Side-chain recognition between a nanobody and AlpA

The target was AlpA, a putative DNA-binding transcriptional regulator from Hyphomicrobiales: MNYHPELPASGFVTPQWVKRRYSISNSTMYSWLAQDYLPKTYRVGPRAVRFRVEDIREFEAKLLSAGKEG

The starting nanobody was: QVQLQQSGGGLVQAGGSLRLSCAASGRTEIILMVGWFRQAPGKEREFVGGILLFESGATYADSVRGRFTISRDDAKATVYLQMNSLKPEDTAVYYCATVGALFGLGLIEHYKIWGQGTQVTVSS

Backbone model:
Amino acid sequence: MNYHPELPASGFVTPQWVKRRYSISNSTMYSWLAQDYLPKTYRVGPRAVRFRVEDIREFEAKLLSAGKEG
Amino acid sequence: QVQLQQSGGGLVQAGGSLRLSCAASGRTEIILMVGWFRQAPGKEREFVGGILLFESGATYADSVRGRFTISRDDAKATVYLQMNSLKPEDTAVYYCATVGALFGLGLIEHYKIWGQGTQVTVSS
Repeated sequence: MNYHPELPASGFVTPQWVKRRYSISNSTMYSWLAQDYLPKTYRVGPRAVRFRVEDIREFEAKLLSAGKEG
Repeated sequence: QVQLQQSGGGLVQAGGSLRLSCAASGRTEIILMVGWFRQAPGKEREFVGGILLFESGATYADSVRGRFTISRDDAKATVYLQMNSLKPEDTAVYYCATVGALFGLGLIEHYKIWGQGTQVTVSS
């Protein structure tokens, strides 16, 4: 039933995790990266990039804090 | 291709409670956030509270914090606004809204899909 994977406590998550978390296509994810709508990625190998969990946590927290403007 | 259908609302005495419902249909898998807004007569539409559907995070406007609670039923694709300790100043048309992107929950101008609105009237 729940199709949004949980955010781990620490470490890194894959682009696949991000696509599943936000229910977005590959092209949408890279479009959002190009527009700085997602946290930056870190290269961990020749063709391997990851997102830092702390950056994802901060990004999601900003969505909640922006609800304070009236 | 997402529609939001609202229900609930009505007339209630001050101190009372109501629960509003916002049922989504269509491509509900793209719904990531739901905002609740209200508009009192002669006032601008204002943020009441909102929820992120990919985790349990919620936030509320200061005027309703501690009195209003947002919950959801994923099986029914429905979000609820539980309104407790209602006051006459809570009288307004209430709207739920969503967007197929991620922006701050209270940024009204980014919401693209809106429910039809439901009247809440709190008598003193």

The site comprised helical target residues, including R21, Y22, W32, F59, E60, L63 and L64, and loop residues such as H4, S23, Y37 and S65. All structures and binding outcomes here came from computational prediction, with nothing measured. Each candidate carried swaps in the nanobody and was compared with the working design, the best so far. Numbering runs sequentially along each chain, without an antibody scheme.

The first candidate combined L32Y in CDR1 with G57T in CDR2. The leucine had packed against target Y22, and the glycine had grazed target L64. It was predicted to bind more weakly and was dropped. No reliable pose emerged, leaving the cause unclear.

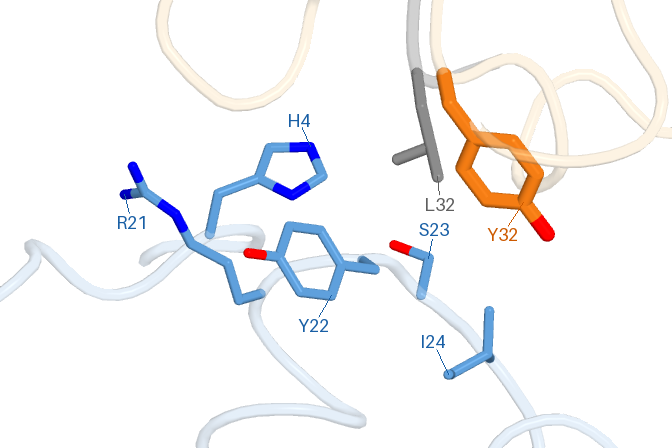
L32Y near target Y22 and I24, with the old side chain gray, the new one orange and target residues blue. Each close-up shows one of several predicted models, with close polar atoms joined by dashes; the text goes by what most predictions agree on, which may be fewer bonds.

E29D and G104R came next. In CDR1, E29 had made a backbone hydrogen bond to target S23, while G104 in CDR3 had brushed target L63 and A66. Predicted binding was essentially unchanged, and neither swap was kept. D29 lost the bond, R104 lay against target G67, and binder L102 and F103 gained backbone bonds to target Y37. Gains and losses may have cancelled.

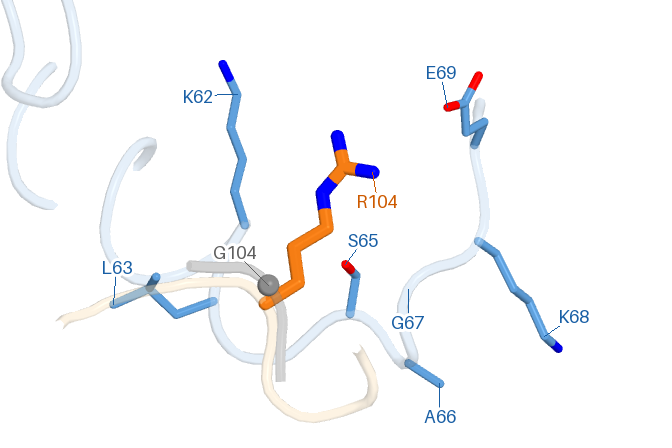
G104R beside target S65, A66 and G67.

Another candidate paired G104Q with A101F, replacing a CDR3 alanine that had just reached target W32. It was predicted to bind about as well and was set aside. F101 packed on W32 and Q104 skimmed target K62, L63 and S65, so added bulk here apparently offered little.

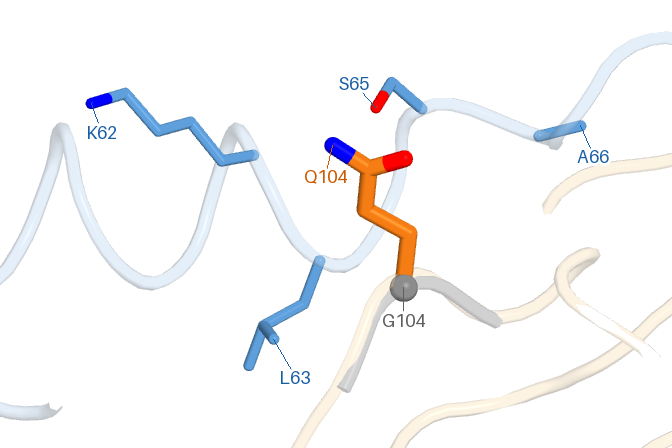
G104Q near target K62, L63 and S65.

F54M and L102I altered two well-surrounded residues. F54 in CDR2 had packed against target H4, R21, Y22, E60 and L63, and L102 in CDR3 against target Y22, W32, F59 and L63. Weaker binding was predicted, and the candidate was rejected. Its pose was uncertain, but both swaps preserved hydrophobicity, suggesting that shape mattered at one or both positions.

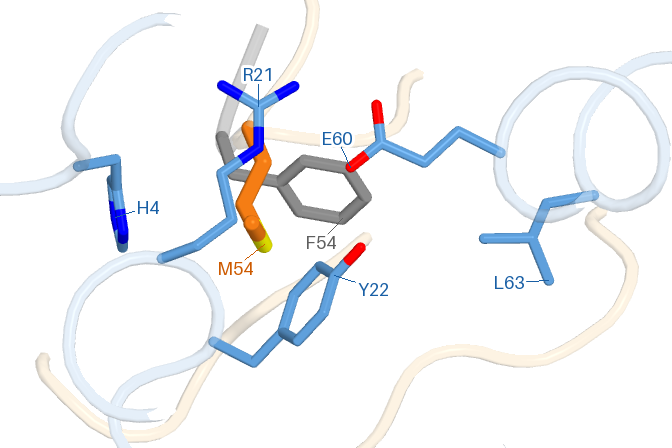
F54M among target H4, R21, Y22, E60 and L63, with the variant laid onto the earlier pose.

G104R returned with L105I. The glycine had only light contacts, whereas L105 had packed on target L64 and bonded to target L63, backbone to backbone. This candidate was predicted to bind more tightly and became the working design. I105 kept the bond and packed on both leucines, R104 rested on target S65, and binder L102 gained contact with target Y37. The extra packing may have helped, though neither swap was isolated.

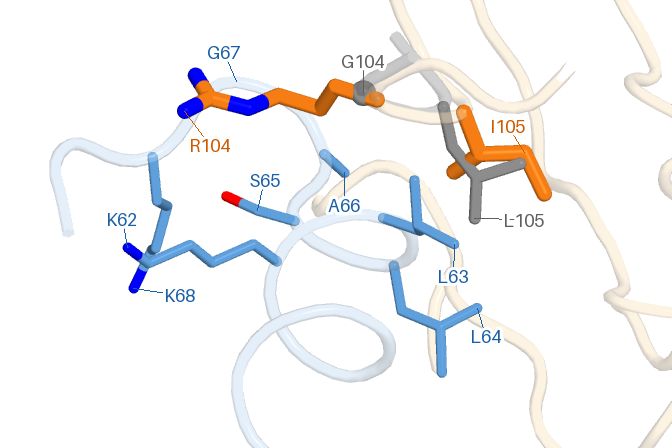
G104R and L105I along target K62 through K68.

I30G, E55D, A101R and G106A were then made together. I30 had lacked a steady contact, E55 had sat near the like-charged target E60, A101 had grazed target W32 and Y37, and G106 had grazed target S65. The prediction was tighter binding, and all were carried forward. G30 remained free, D55 formed a salt bridge with target R21, and A106 packed on target A66. R101 packed on W32 and Y37 and hydrogen-bonded to Y37, although binder L102 lost its hold there. Arginine can lie along aromatic rings while donating hydrogen bonds, which plausibly contributed.

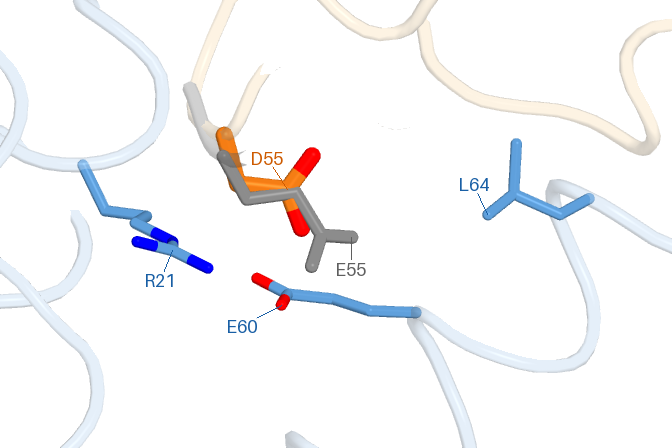
E55D near target R21, E60 and L64.

R101N and A106S replaced the residues touching target W32, Y37 and A66. The pair was predicted to bind more weakly and was discarded. N101 still packed on both rings but lost the hydrogen bond, perhaps for lack of reach, and S106 held no steady contact.

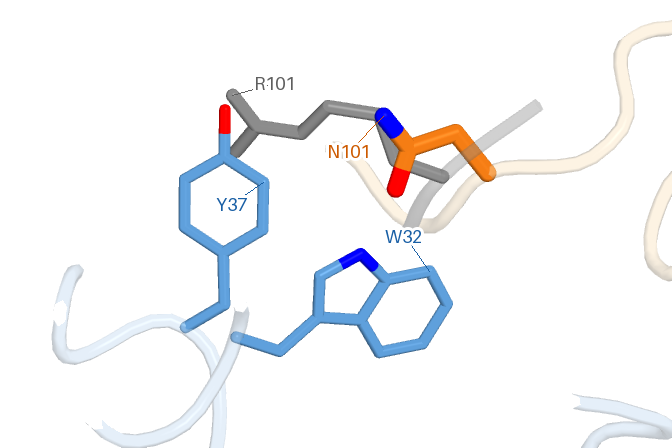
R101N beside target W32 and Y37.

The next candidate carried L52Y, L53N, G100D and F103W. In CDR2, L52 had packed on target L63 and L64, and L53 on target M1. In CDR3, G100 and F103 had brushed target W32 and L63, respectively. Predicted binding was far weaker, and the swaps were abandoned. Crowding at the target leucines was one possibility, but no dependable pose supported it.

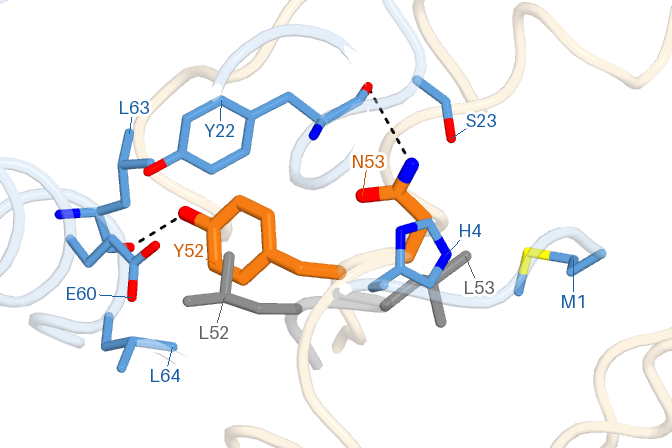
L52Y and L53N near target M1, H4, L63 and L64.

L32Y was tried with A106K, changing the residues against target Y22 and A66. This combination was predicted to bind much more weakly and was dropped. The complex was poorly defined, so neither swap could be singled out.

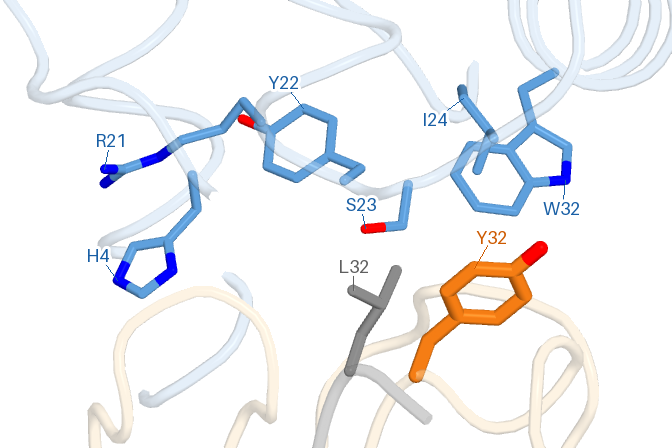
L32Y near target Y22, I24 and W32.

E29D and A58T concerned peripheral residues: E29 had skimmed target N2 and S23, and A58 target L64. The prediction hardly moved, and the working design stayed. Both replacements remained in glancing contact, which probably explained the tolerance.

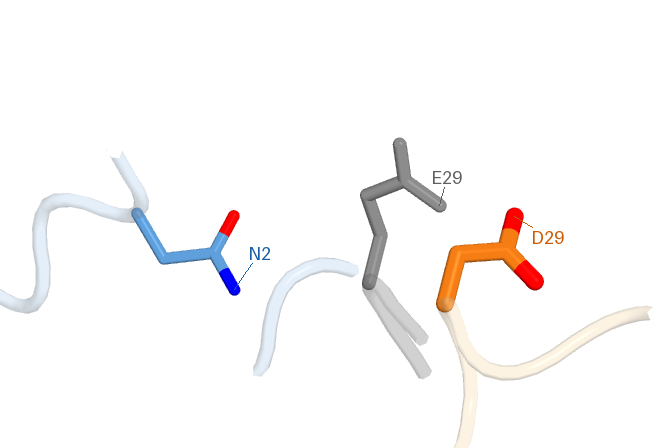
E29D near target N2.

F54L accompanied T59D. F54 had nestled among target H4, R21, Y22, E60 and L63, while T59 had packed on target L64 and hydrogen-bonded to its backbone. Far weaker binding was predicted, and the candidate was rejected. No trustworthy pose was found. Leucine lacks the flat ring, and aspartate lacks threonine's methyl and hydroxyl, so either could have hurt.

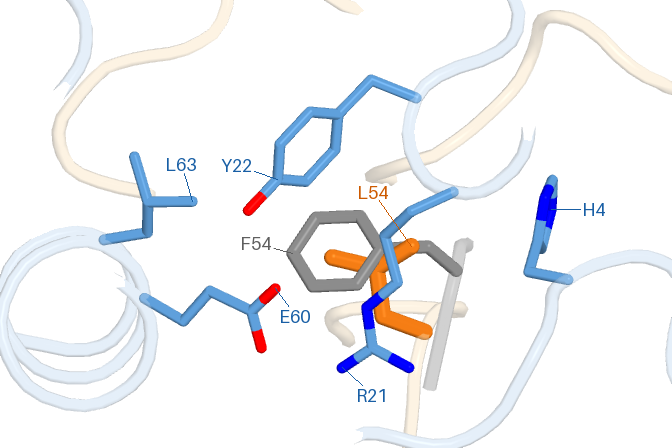
F54L among target H4, R21, Y22, E60 and L63.

D55E and R101G changed the partners of target R21 and of target W32 and Y37. The candidate was predicted to bind more weakly and was not kept. E55 lost the salt bridge while remaining near target E60, and G101 merely grazed W32. Either loss could have accounted for the decline.

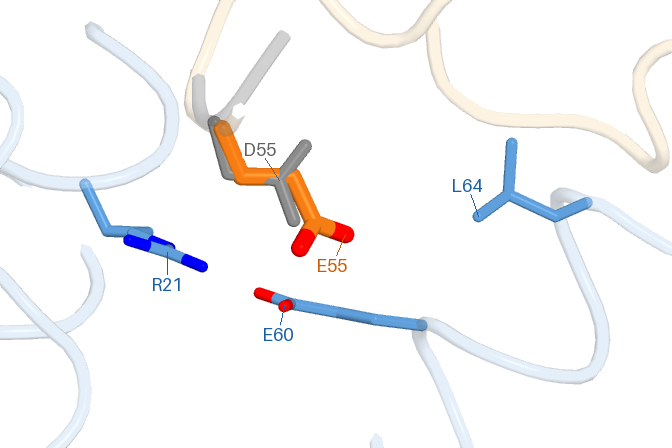
D55E near target R21 and E60.

F54S and R101K followed, replacing the ring beside target Y22 and the arginine on target W32 and Y37. Predicted binding weakened sharply, ruling the pair out. The pose was unresolved, but lysine retained the charge, whereas serine removed most of a well-packed side chain and seemed the likelier cause.

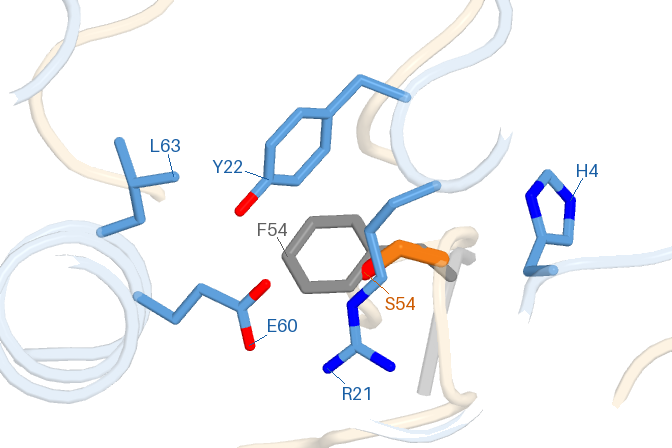
F54S among target H4, R21, Y22, E60 and L63.

E29Q, L53V, G100Q and L102Y formed another candidate. E29 and G100 had made light contacts, L53 had packed on target M1, and L102 had lain among target Y22, W32, F59 and L63. It was predicted to bind far more weakly and was discarded. Q29, V53 and Q100 only brushed the target. Y102 reached target Y37 but lost Y22 and F59, suggesting that it fitted the hydrophobic patch less well than leucine.

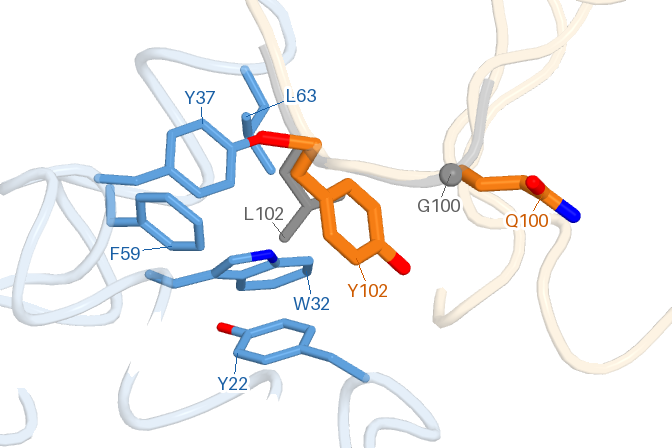
L102Y and G100Q near target Y22, W32, Y37, F59 and L63.

F54G and A106V altered the ring against target Y22 and L63 and the alanine against target A66. Much weaker binding was predicted, and both were dropped. V106 still packed on A66, but G54 had no steady contact. Binder L52 and L53 shifted onto target E60 and H4, apparently a poor substitute for the ring.

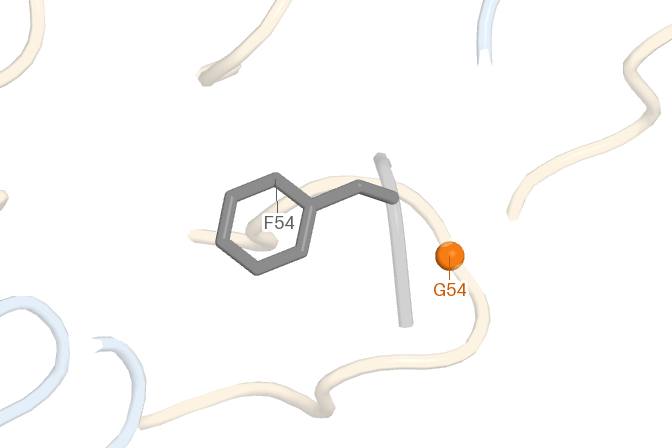
F54G with the old binder laid onto the new pose and no target residue close enough to draw.

F54I was combined with R104Y, replacing that same ring and an arginine resting on target S65 and E69. This candidate was predicted to bind far more weakly and was rejected. It had no convincing pose, though the result fitted the pattern of nonaromatic residues faring poorly at binder position 54.

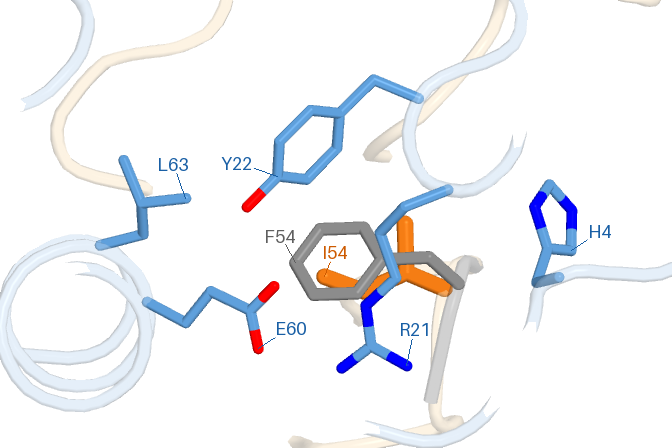
F54I among target H4, R21, Y22, E60 and L63.

F54Y and R104Q changed the same two residues, with the same prior contacts. Binding was predicted to be about equal, so the working design stood. Y54 preserved the packing except on target H4, and Q104 hydrogen-bonded to target S65. An aromatic ring thus seemed to be what position 54 needed.

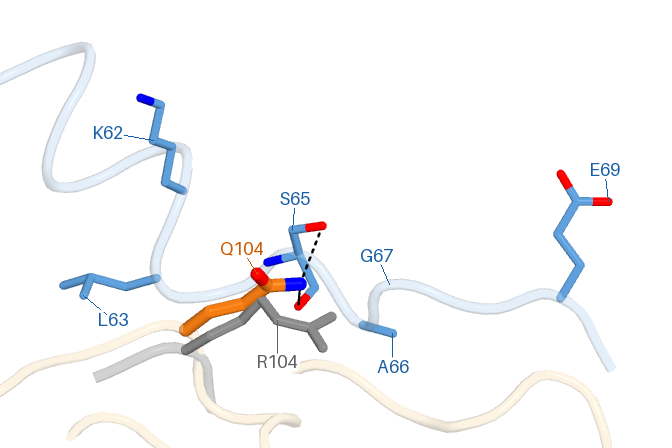
R104Q near target S65 and E69.

L32Y was next paired with I105L. L32 had packed on target Y22, and I105 had packed on and backbone-bonded to target L63. The candidate was predicted to bind more tightly and became the working design. Y32 settled against target I24 and W32, and L105 kept the backbone bond, while binder D55 lost its salt bridge. The new aromatic packing may have helped, but the earlier setbacks with L32Y suggested that its effect depended on the surrounding sequence.

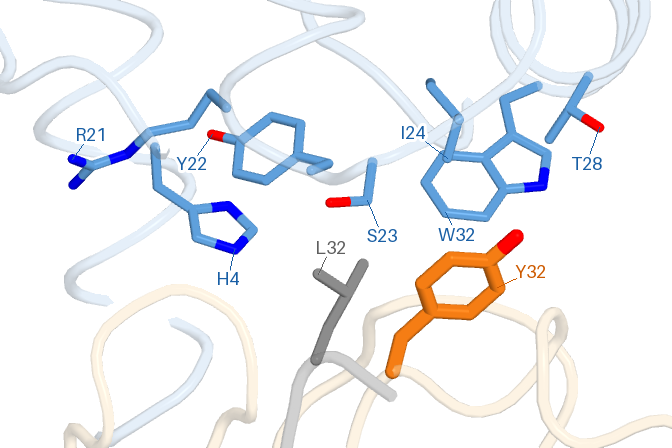
L32Y near target Y22, I24 and W32.

Y32N, M33I, G100E and F103V followed. Y32 had packed on target I24 and W32, M33 had lacked a steady contact, and G100 and F103 had grazed target W32 and L63. Tighter binding was predicted, and the swaps were adopted. N32 packed on target Y22 and hydrogen-bonded to its backbone, while the other replacements made little or no contact. Binder E29 gained hydrogen bonds to target S25 and packing on target I24. A closer polar fit of CDR1 was the likely benefit, although no swap was isolated.

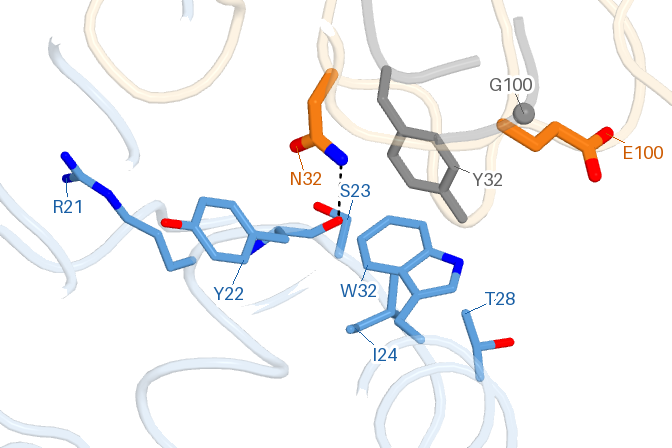
Y32N and G100E near target Y22, S23, I24 and W32.

That candidate was the best overall and was predicted, with a confident interface, to bind far more tightly than the start. It retained I30G, L32N, M33I, E55D, G100E, A101R, F103V, G104R and G106A: QVQLQQSGGGLVQAGGSLRLSCAASGRTEGINIVGWFRQAPGKEREFVGGILLFDSGATYADSVRGRFTISRDDAKATVYLQMNSLKPEDTAVYYCATVERLVRLALIEHYKIWGQGTQVTVSS

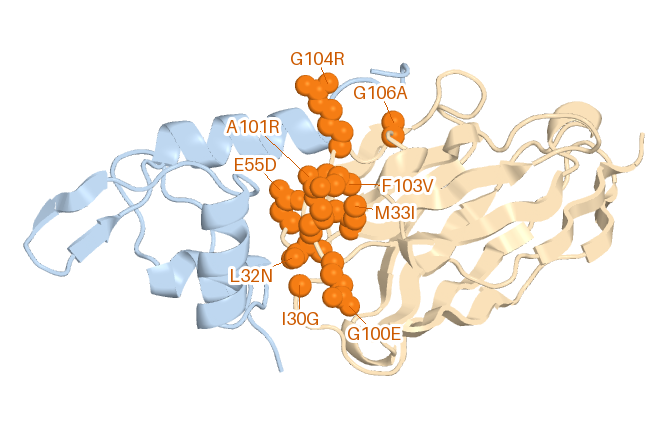
The final complex, with the target pale blue, the binder pale orange and side chains that differ from the start as orange spheres.

The predictions favored a binder with an aromatic ring at position 54, against target R21, Y22, E60 and L63, and leucine at 102, against target Y22, W32, F59 and L63. Binder L52 and T59 covered target L64, and either leucine or isoleucine at 105 supplied a backbone bond to target L63. Around this core, the favored design placed arginine at 101 on target W32 and Y37, and used E29, G30 and N32 to hydrogen-bond along target Y22 through T28. Binder position 104 was tolerant, and the salt bridge from binder D55 appeared dispensable. The changes to avoid were nonaromatic residues at 54 and, less certainly, reshaping L102 or shortening R101. Because swaps always came in groups, these preferences remained inferences.